The target is a bacterial CdiI immunity protein domain-containing protein.

Target sequence: MSKDTILSKIDSVLLYFHNNSEPMAKTIYDKYFKLKSCIENDNLKYNLINGSVRAYLDAFNDWDNPILGTMGELEKNVALMIESNS

Starting minibinder sequence: PSLEERLKKLKEKFQEIFNEVKKIFKEKEINDEELLDALASLLQQYYVKYKSYVEKGADVDELIKIMKEIVKEKLQ

The two are predicted to dock like this:
């Protein structure tokens, strides 16, 4: 997955959780926001969004949310990006 | 049973499996957060796939049996 595609998918997650007042939703938003900054500044050292799907499922009873597919895909591809940078 | 009832059963069973995995990690004091994250993502991915299979006529109980075997293997 290209860097531009990863950034685009991060934006989709940010849009989904934007202005959501639930504590876990804010936590997810903040992690994805920081991740975007780290990628844009070539300062990606740690997979900040690892565990996003688990955090969502722990907090919300909503297995059918399409954003979960995007989040899971990003967790995997950010890990791969970090490996390729090492 | 109707498609709606079968899909509801599938979701309920996946929630039960997720809850059991979390209970096992807590009771056995397993500190492997990466494994728990991976299992949650795995369950969600299989849920989406199995939902599609049930819509095409697959049996929920057989799918859940398979899912439990996969989870058991990952926990070893």
């Amino acid at each position: 997955m290209s860097k531009d595609t990863i950034l685009s998918k991060i934006d989709s997650v940010l849009l989904y959780f934007h202005n959501n007042s639930e504590p876990m939703a804010k936590t997810i938003y903040d992690k994805y926001f920081k991740l975007k900054s780290c990628i844009e500044n070539d300062n990606l050292k740690y997979n900040l969004i690892n565990g996003s799907v688990r955090a969502y499922l722990d907090a919300f009873n909503d297995w059918d949310n399409p954003i979960l597919g995007t989040m899971g895909e990003l967790e995997k591809n950010v890990a791969l990006m970090i490996e390729s940078n090492s | 049973p109707s498609l709606e009832e079968r899909l509801k059963k599938l979701k309920e069973k996946f929630q039960e499996i997720f809850n059991e995995v979390k209970k096992i990690f807590k009771e056995k004091e397993i500190n492997d957060e990466e494994l728990l994250d991976a299992l949650a993502s795995l369950l969600q991915q299989y849920y989406v796939k199995y939902k599609s299979y049930v819509e095409k006529g697959a049996d929920v109980d057989e799918l859940i049996k398979i899912m439990k075997e996969i989870v058991k293997e990952k926990l070893q």

All structures and effects on binding described here are computed predictions, not measurements.

The first trial changes Asp37 to Asn in helix 2 of the binder, and computed binding goes up. Both side chains lie against target Gly51, but where the aspartate forms a salt bridge with target Arg54, the neutral amide forms a hydrogen bond. Binder Glu33 already pairs with that arginine, so a second negative charge may be unnecessary. The Asn37 design becomes the template, the leading design on which further mutations are made and against which they are judged.

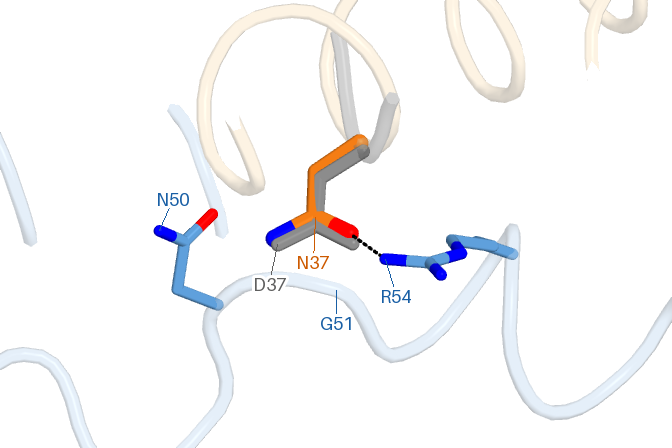
Asp37 to Asn beside target Asn50, Gly51 and Arg54, with the old side chain in gray, the new one in orange and target residues in blue. In every panel, a dashed line is a polar contact in that particular model; the text follows the consensus of the predictions, so the two can differ.

Trial 2 combines Lys11 to Phe and Phe18 to Ile in helix 1 with Glu34 to Asp in helix 2. The result is a much poorer predicted binder, with no reliable placement on the target. In the template, Lys11 rests on target Trp63 and pairs with Asp64, Phe18 covers target Leu57, Asp58 and Trp63, and Glu34 only grazes target Asn50. Losing the lysine's charge or the broad ring at 18 could be responsible, but the effects cannot be separated.

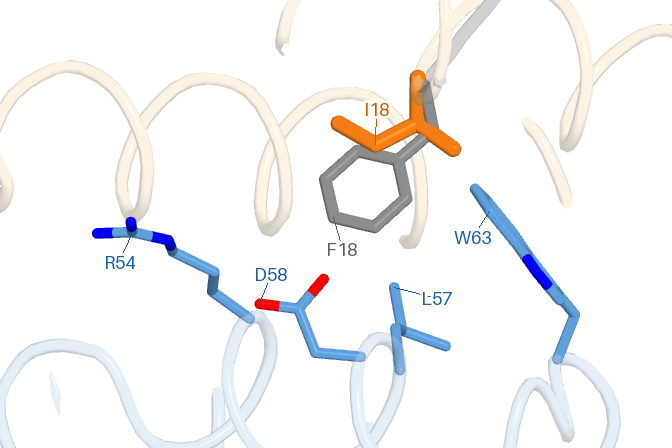
Phe18 to Ile, overlaid on the template's pose, near target Arg54, Leu57, Asp58 and Trp63.

With Phe18 to Met alone, in trial 3, computed binding is essentially unchanged. The flexible methionine keeps the contact with target Trp63 and gives up those with Leu57 and Asp58. An aromatic ring therefore seems dispensable here, although the template retains Phe18.

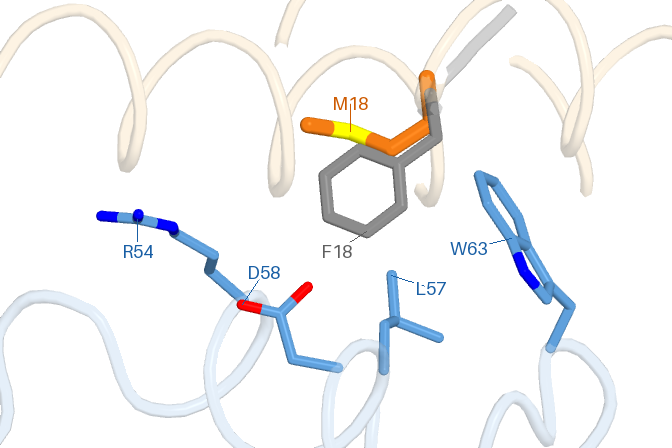
Phe18 to Met near target Arg54, Leu57, Asp58 and Trp63.

Trial 4 shortens Leu36 to Ala in helix 2, and computed binding stays about level. Alanine still touches target Arg54, as leucine does, which suggests that the extra nonpolar bulk contributes little. The mutation is not carried forward.

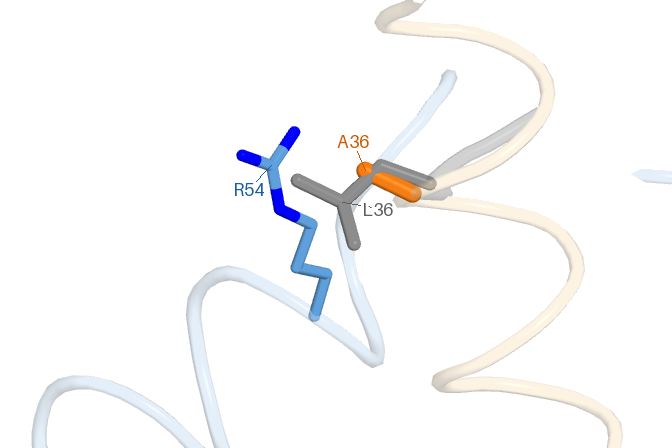
Leu36 to Ala beside target Arg54.

Trial 5 makes three mutations in helix 2: Glu33 to Tyr, Asn37 to Glu and Tyr47 to His. Computed binding goes down sharply, and the complex can no longer be modelled with confidence. The set removes the Glu33 carboxylate that pairs with target Arg54 and the Asn37 amide that hydrogen-bonds to it. It also replaces Tyr47, which lies against target Trp63 and Asp64 and hydrogen-bonds to the latter. Both ends of the interface are altered, so no single cause stands out.

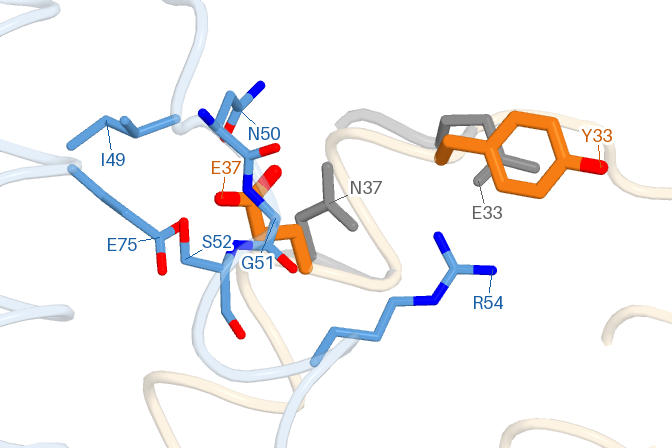
Asn37 to Glu and Glu33 to Tyr, overlaid on the template's pose, near target Asn50, Gly51 and Arg54.

Leu36 to Phe, Gln45 to Ile and Tyr47 to Lys, all in helix 2, make the trial 6 variant a far poorer predicted binder. Its position on the target is uncertain. Gln45 only brushes target Lys76 in the template, so the other mutations are likelier causes. Phenylalanine may crowd target Arg54, and lysine, though able in principle to pair with target Asp64, offers no ring to Trp63.

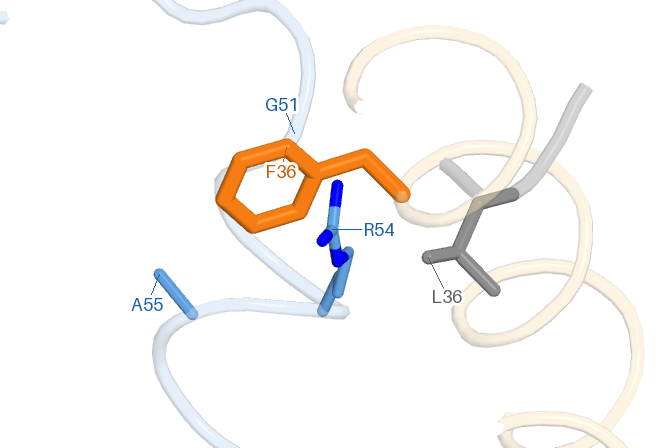
Leu36 to Phe, overlaid on the template's pose, near target Gly51, Arg54 and Ala55.

In trial 7, Lys11 to Gln and Phe14 to Gly in helix 1 accompany Glu33 to Lys in helix 2. Computed binding goes down steeply. Gln11 hydrogen-bonds to the backbone of target Asn61 in place of the lysine's contacts with Trp63 and Asp64. Gly14 scarcely reaches target Trp63, against which the phenylalanine rests. Lys33 trades the salt bridge with target Arg54 for a glancing contact between like charges. Binder Tyr47 also loses its hydrogen bond to target Asp64, and any of these losses could contribute.

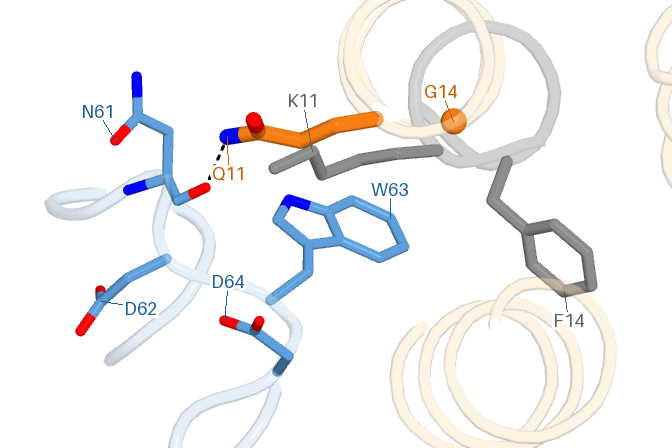
Lys11 to Gln and Phe14 to Gly near target Asn61, Trp63 and Asp64.

Trial 8 introduces Phe18 to Leu in helix 1, with Glu34 to Tyr and Tyr47 to Gln in helix 2. This is a much poorer predicted binder, for which no dependable binding mode emerges. Two rings that meet target Trp63 are removed together, while position 34 lies at the margin by target Asn50. Since methionine is tolerated at 18, suspicion leans toward the loss of Tyr47, though the trial does not isolate it.

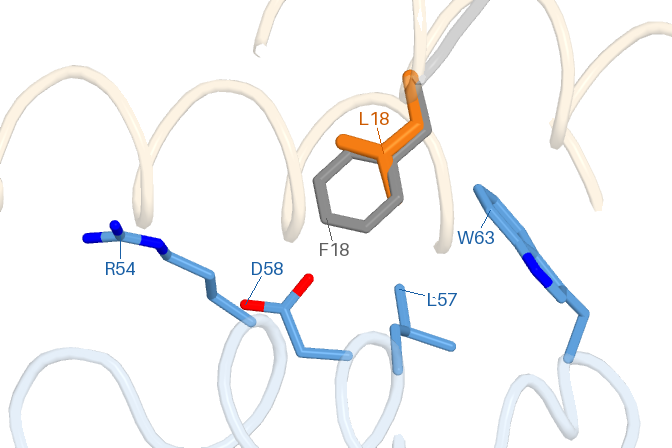
Phe18 to Leu, overlaid on the template's pose, near target Arg54, Leu57, Asp58 and Trp63.

Changing Gln15 to Tyr in helix 1, in trial 9, leaves computed binding much as it was. Glutamine touches target Asn61 and Trp63, whereas tyrosine touches only Asn61. The added ring apparently finds nothing more to grip along this target loop, and the template keeps Gln15.

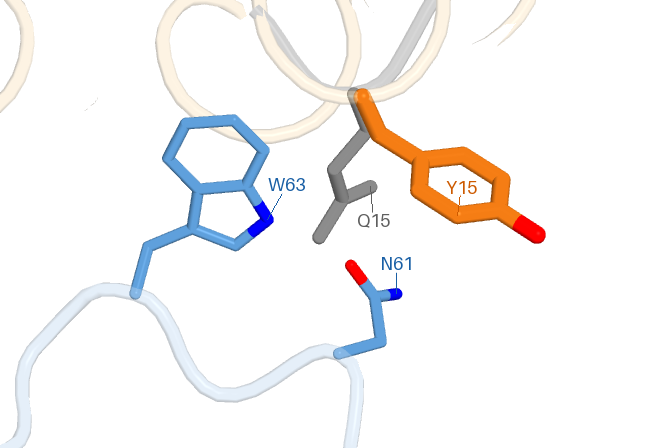
Gln15 to Tyr beside target Asn61 and Trp63.

Trial 10 changes Ala40 to Pro within helix 2, and computed binding goes down. Both residues sit against target Arg54, while nearby contacts shift: binder Asn37 and Ser41 gain target Asn50 and Val53, respectively, and binder Gln44 loses target Leu57. Proline cannot donate a backbone hydrogen bond, so strain in the helix is a plausible cause.

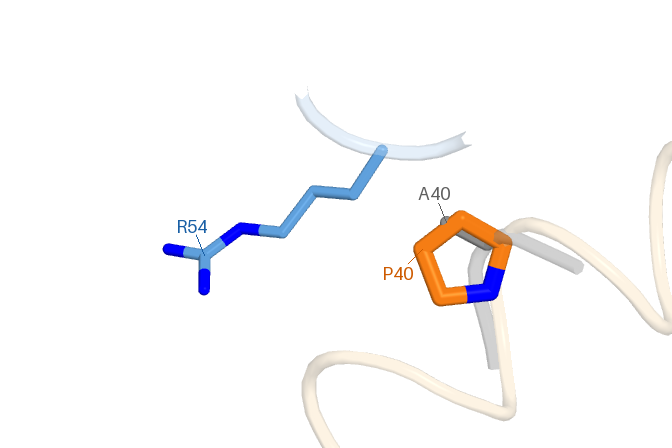
Ala40 to Pro beside target Arg54.

Phe14 to Ile in helix 1 yields a poorer predicted binder in trial 11. Isoleucine still contacts target Trp63, so the contact alone does not explain the decline. A smaller, branched side chain probably fits against the flat indole less well than a phenyl ring does.

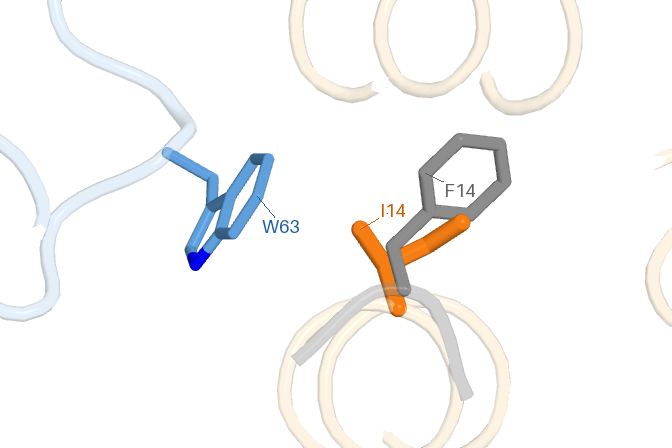
Phe14 to Ile beside target Trp63.

Trial 12 joins Lys11 to Ala in helix 1 with Ala40 to Phe and Gln44 to Phe in helix 2. Computed binding goes down by a large margin. Phe40 reaches beyond target Arg54 to Val53, Leu57 and Trp63, and Phe44 keeps the glutamine's contacts with target Val53, Trp63 and Leu68 but not Leu57. Ala11 loses the salt bridge to target Asp64 and hardly meets Trp63. Binder Phe18 also parts from target Leu57 and Asp58, and binder Asn37 from target Gly51. The new rings may wedge their neighbors away, but the missing charge could matter as much.

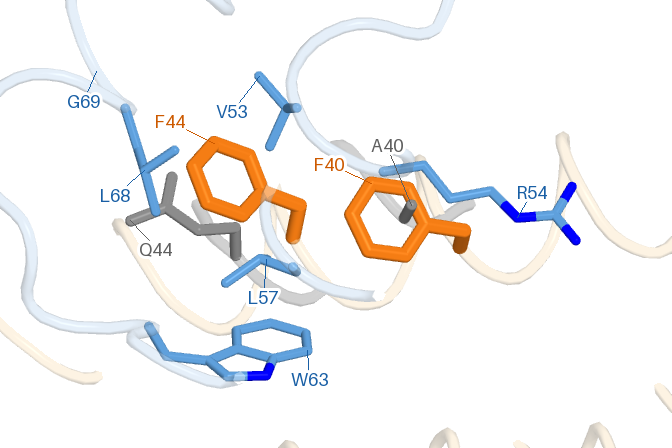
Gln44 to Phe and Ala40 to Phe near target Val53, Arg54, Leu57, Trp63 and Leu68.

Trial 13 changes Ser41 to Leu in helix 2, with no clear change in computed binding. Serine only skims target Val53 and Gly72, whereas leucine settles against both. The patch evidently has room for a larger nonpolar group, but filling it this way brings no predicted gain, and Ser41 stays.

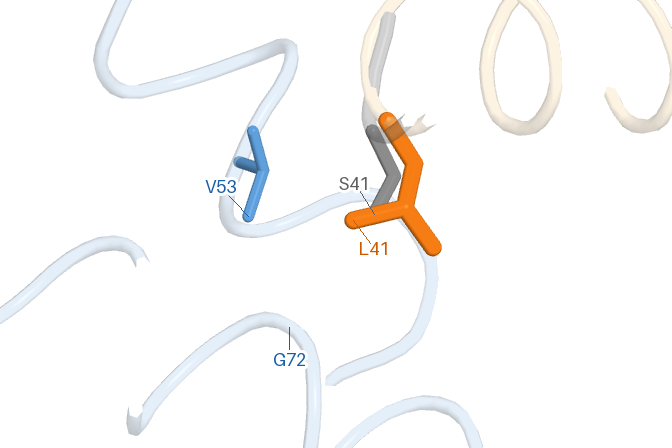
Ser41 to Leu beside target Val53 and Gly72.

With Phe14 to Lys in helix 1, trial 14 produces a far poorer predicted binder. The variant cannot be placed reliably on the target. The ring that lies against target Trp63 gives way to a flexible, charged chain. Together with the milder penalty for isoleucine, this suggests that position 14 needs a nonpolar side chain, preferably an aromatic one.

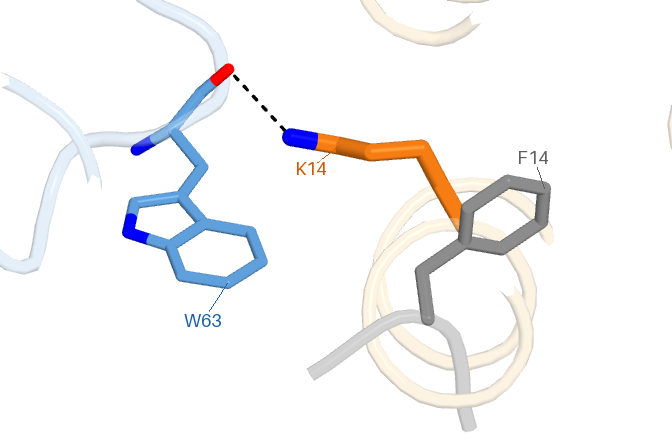
Phe14 to Lys beside target Trp63.

Trial 15 combines Gln15 to Ile in helix 1 with Glu33 to Tyr and Leu43 to Trp in helix 2. Computed binding goes down markedly. Ile15 keeps target Trp63 but loses Asn61, and Tyr33 makes only a faint contact with target Arg54 in place of the salt bridge. Trp43 meets target Trp63 as leucine does, yet binder Phe18 loses target Leu57 and Asp58, and binder Gln44 loses target Val53. Crowding by the new indole and the lost charge pair are both possible causes.

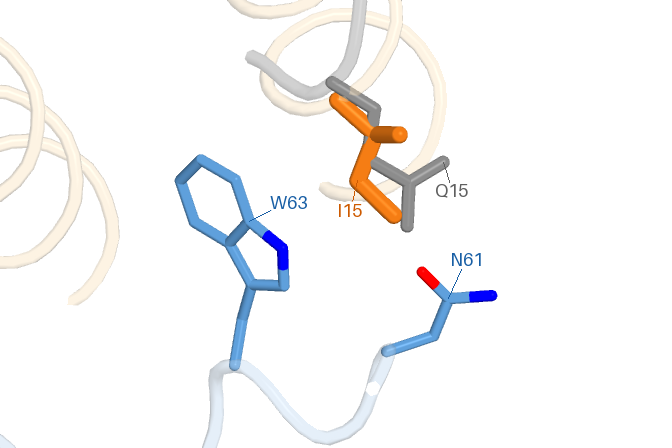
Gln15 to Ile beside target Asn61 and Trp63.

Glu33 to Gly in helix 2 is the sole mutation of trial 16, and computed binding goes down. The salt bridge with target Arg54 disappears, leaving almost no contact. This supports a role for the acidic side chain, although glycine may also loosen the helix.

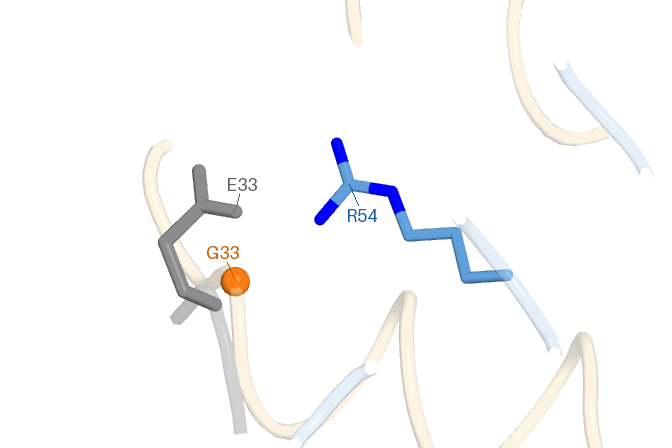
Glu33 to Gly beside target Arg54.

Trial 17 brings together Phe18 to Trp in helix 1 with Ser41 to Ile and Gln44 to His in helix 2. The variant is a better predicted binder. Trp18 keeps target Trp63, exchanges Leu57 for Arg54 and hydrogen-bonds to Asp58, which an indole NH can do and a phenyl ring cannot. Ile41 lies against target Val53, Gly72 and Glu75, reaching well beyond the serine. His44 retains target Leu68 but gives up the glutamine's contacts with Val53, Leu57 and Trp63. The new hydrogen bond and the fuller packing may both help, but no mutation can be credited alone. All three enter the template.

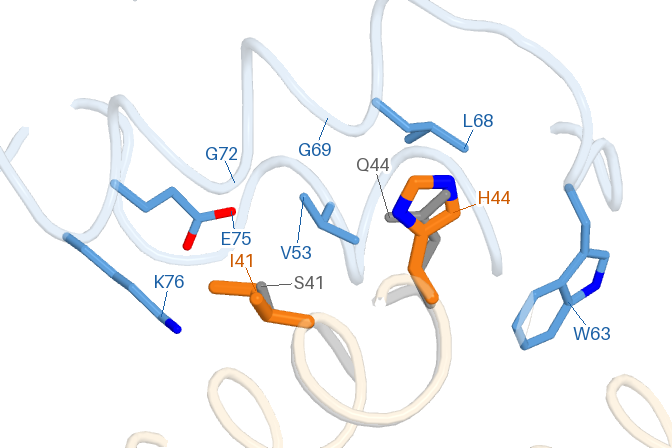
Gln44 to His and Ser41 to Ile near target Val53, Trp63, Leu68, Gly72 and Glu75.

In trial 18, Glu34 to Gln, Ile41 to Lys and Tyr47 to Arg, all in helix 2, send computed binding down sharply. Gln34 lacks the hydrogen bond that Glu34 makes to target Asn50 in this template. Lys41 keeps the isoleucine's contacts and adds a salt bridge to target Glu75. Arg47 still touches target Trp63 and Asp64, but without the tyrosine's hydrogen bond. Nearby, binder Lys11 loses its salt bridge to target Asp64, and binder Leu43 loses target Trp63. Disruption around this target loop appears to outweigh the new charge pair.

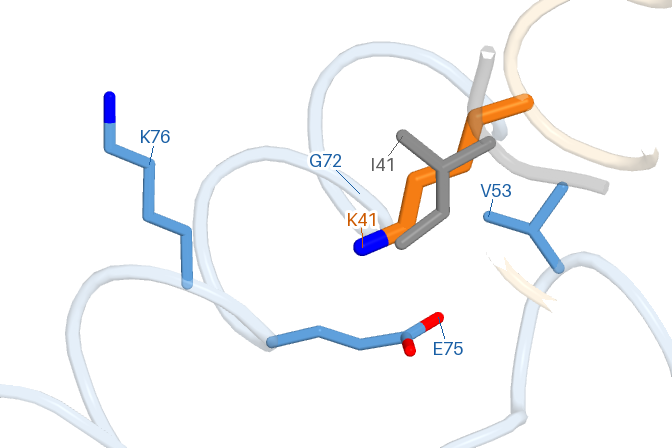
Ile41 to Lys near target Val53, Gly72, Glu75 and Lys76.

Trial 19 changes Ile17 to Leu and Lys23 to Gln in helix 1, and Ile64 to Met in helix 3. Computed binding goes up, and all three are kept. None of these binder positions makes lasting contact with the target before or after, so the contacts do not explain the gain. An effect on the binder's own fold is conceivable.

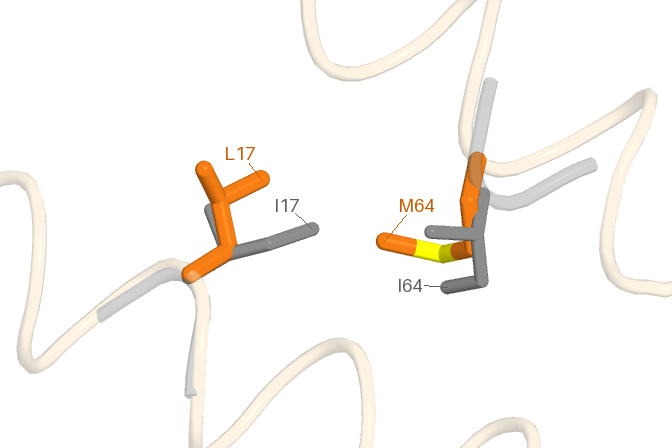
Ile17 to Leu and Ile64 to Met, with no target residue close enough to be drawn.

The trial 19 design is the best overall and a far better predicted binder than the starting sequence, with a confidently modelled interface. It carries Leu17, Trp18, Gln23, Asn37, Ile41, His44 and Met64.

Final sequence: PSLEERLKKLKEKFQELWNEVKQIFKEKEINDEELLNALAILLHQYYVKYKSYVEKGADVDELMKIMKEIVKEKLQ

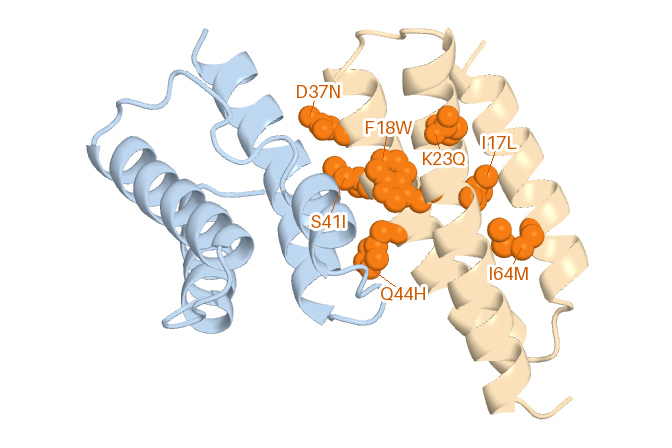
The final complex, with the target in pale blue, the binder in pale orange and side chains that differ from the start as orange spheres.

The predictions favor a binder that surrounds target Trp63 and offers opposite charges to target Arg54, Asp58 and Asp64. Around Trp63, the clearest preference is for a ring at binder position 14, supported by Lys11, Gln15, Trp18, Leu43 and Tyr47. Tyr47 also hydrogen-bonds to target Asp64, which pairs with binder Lys11 and Lys51. Every replacement of Tyr47 or Lys11 fares much worse, though always alongside other mutations.

At target Arg54, the predictions favor an acid at binder position 33, a neutral amide at 37 and alanine at 40, while leucine and alanine serve about equally at 36. Target Asp58 is met by binder Lys22 and the hydrogen bond from Trp18. That tryptophan is favored as part of a set with nonpolar Ile41, over target Val53 and Gly72, and His44, which in the final model touches target Leu68 and hydrogen-bonds to the Trp63 backbone.

The predictions argue against lysine or isoleucine at binder position 14, glycine at 33 and proline at 40. Large rings at 36, 40, 43 and 44 appear only in combinations that fare poorly, so they warrant caution. Added contacts or salt bridges bring no predicted benefit in the variants that also weaken the interactions around target Trp63 and Asp64.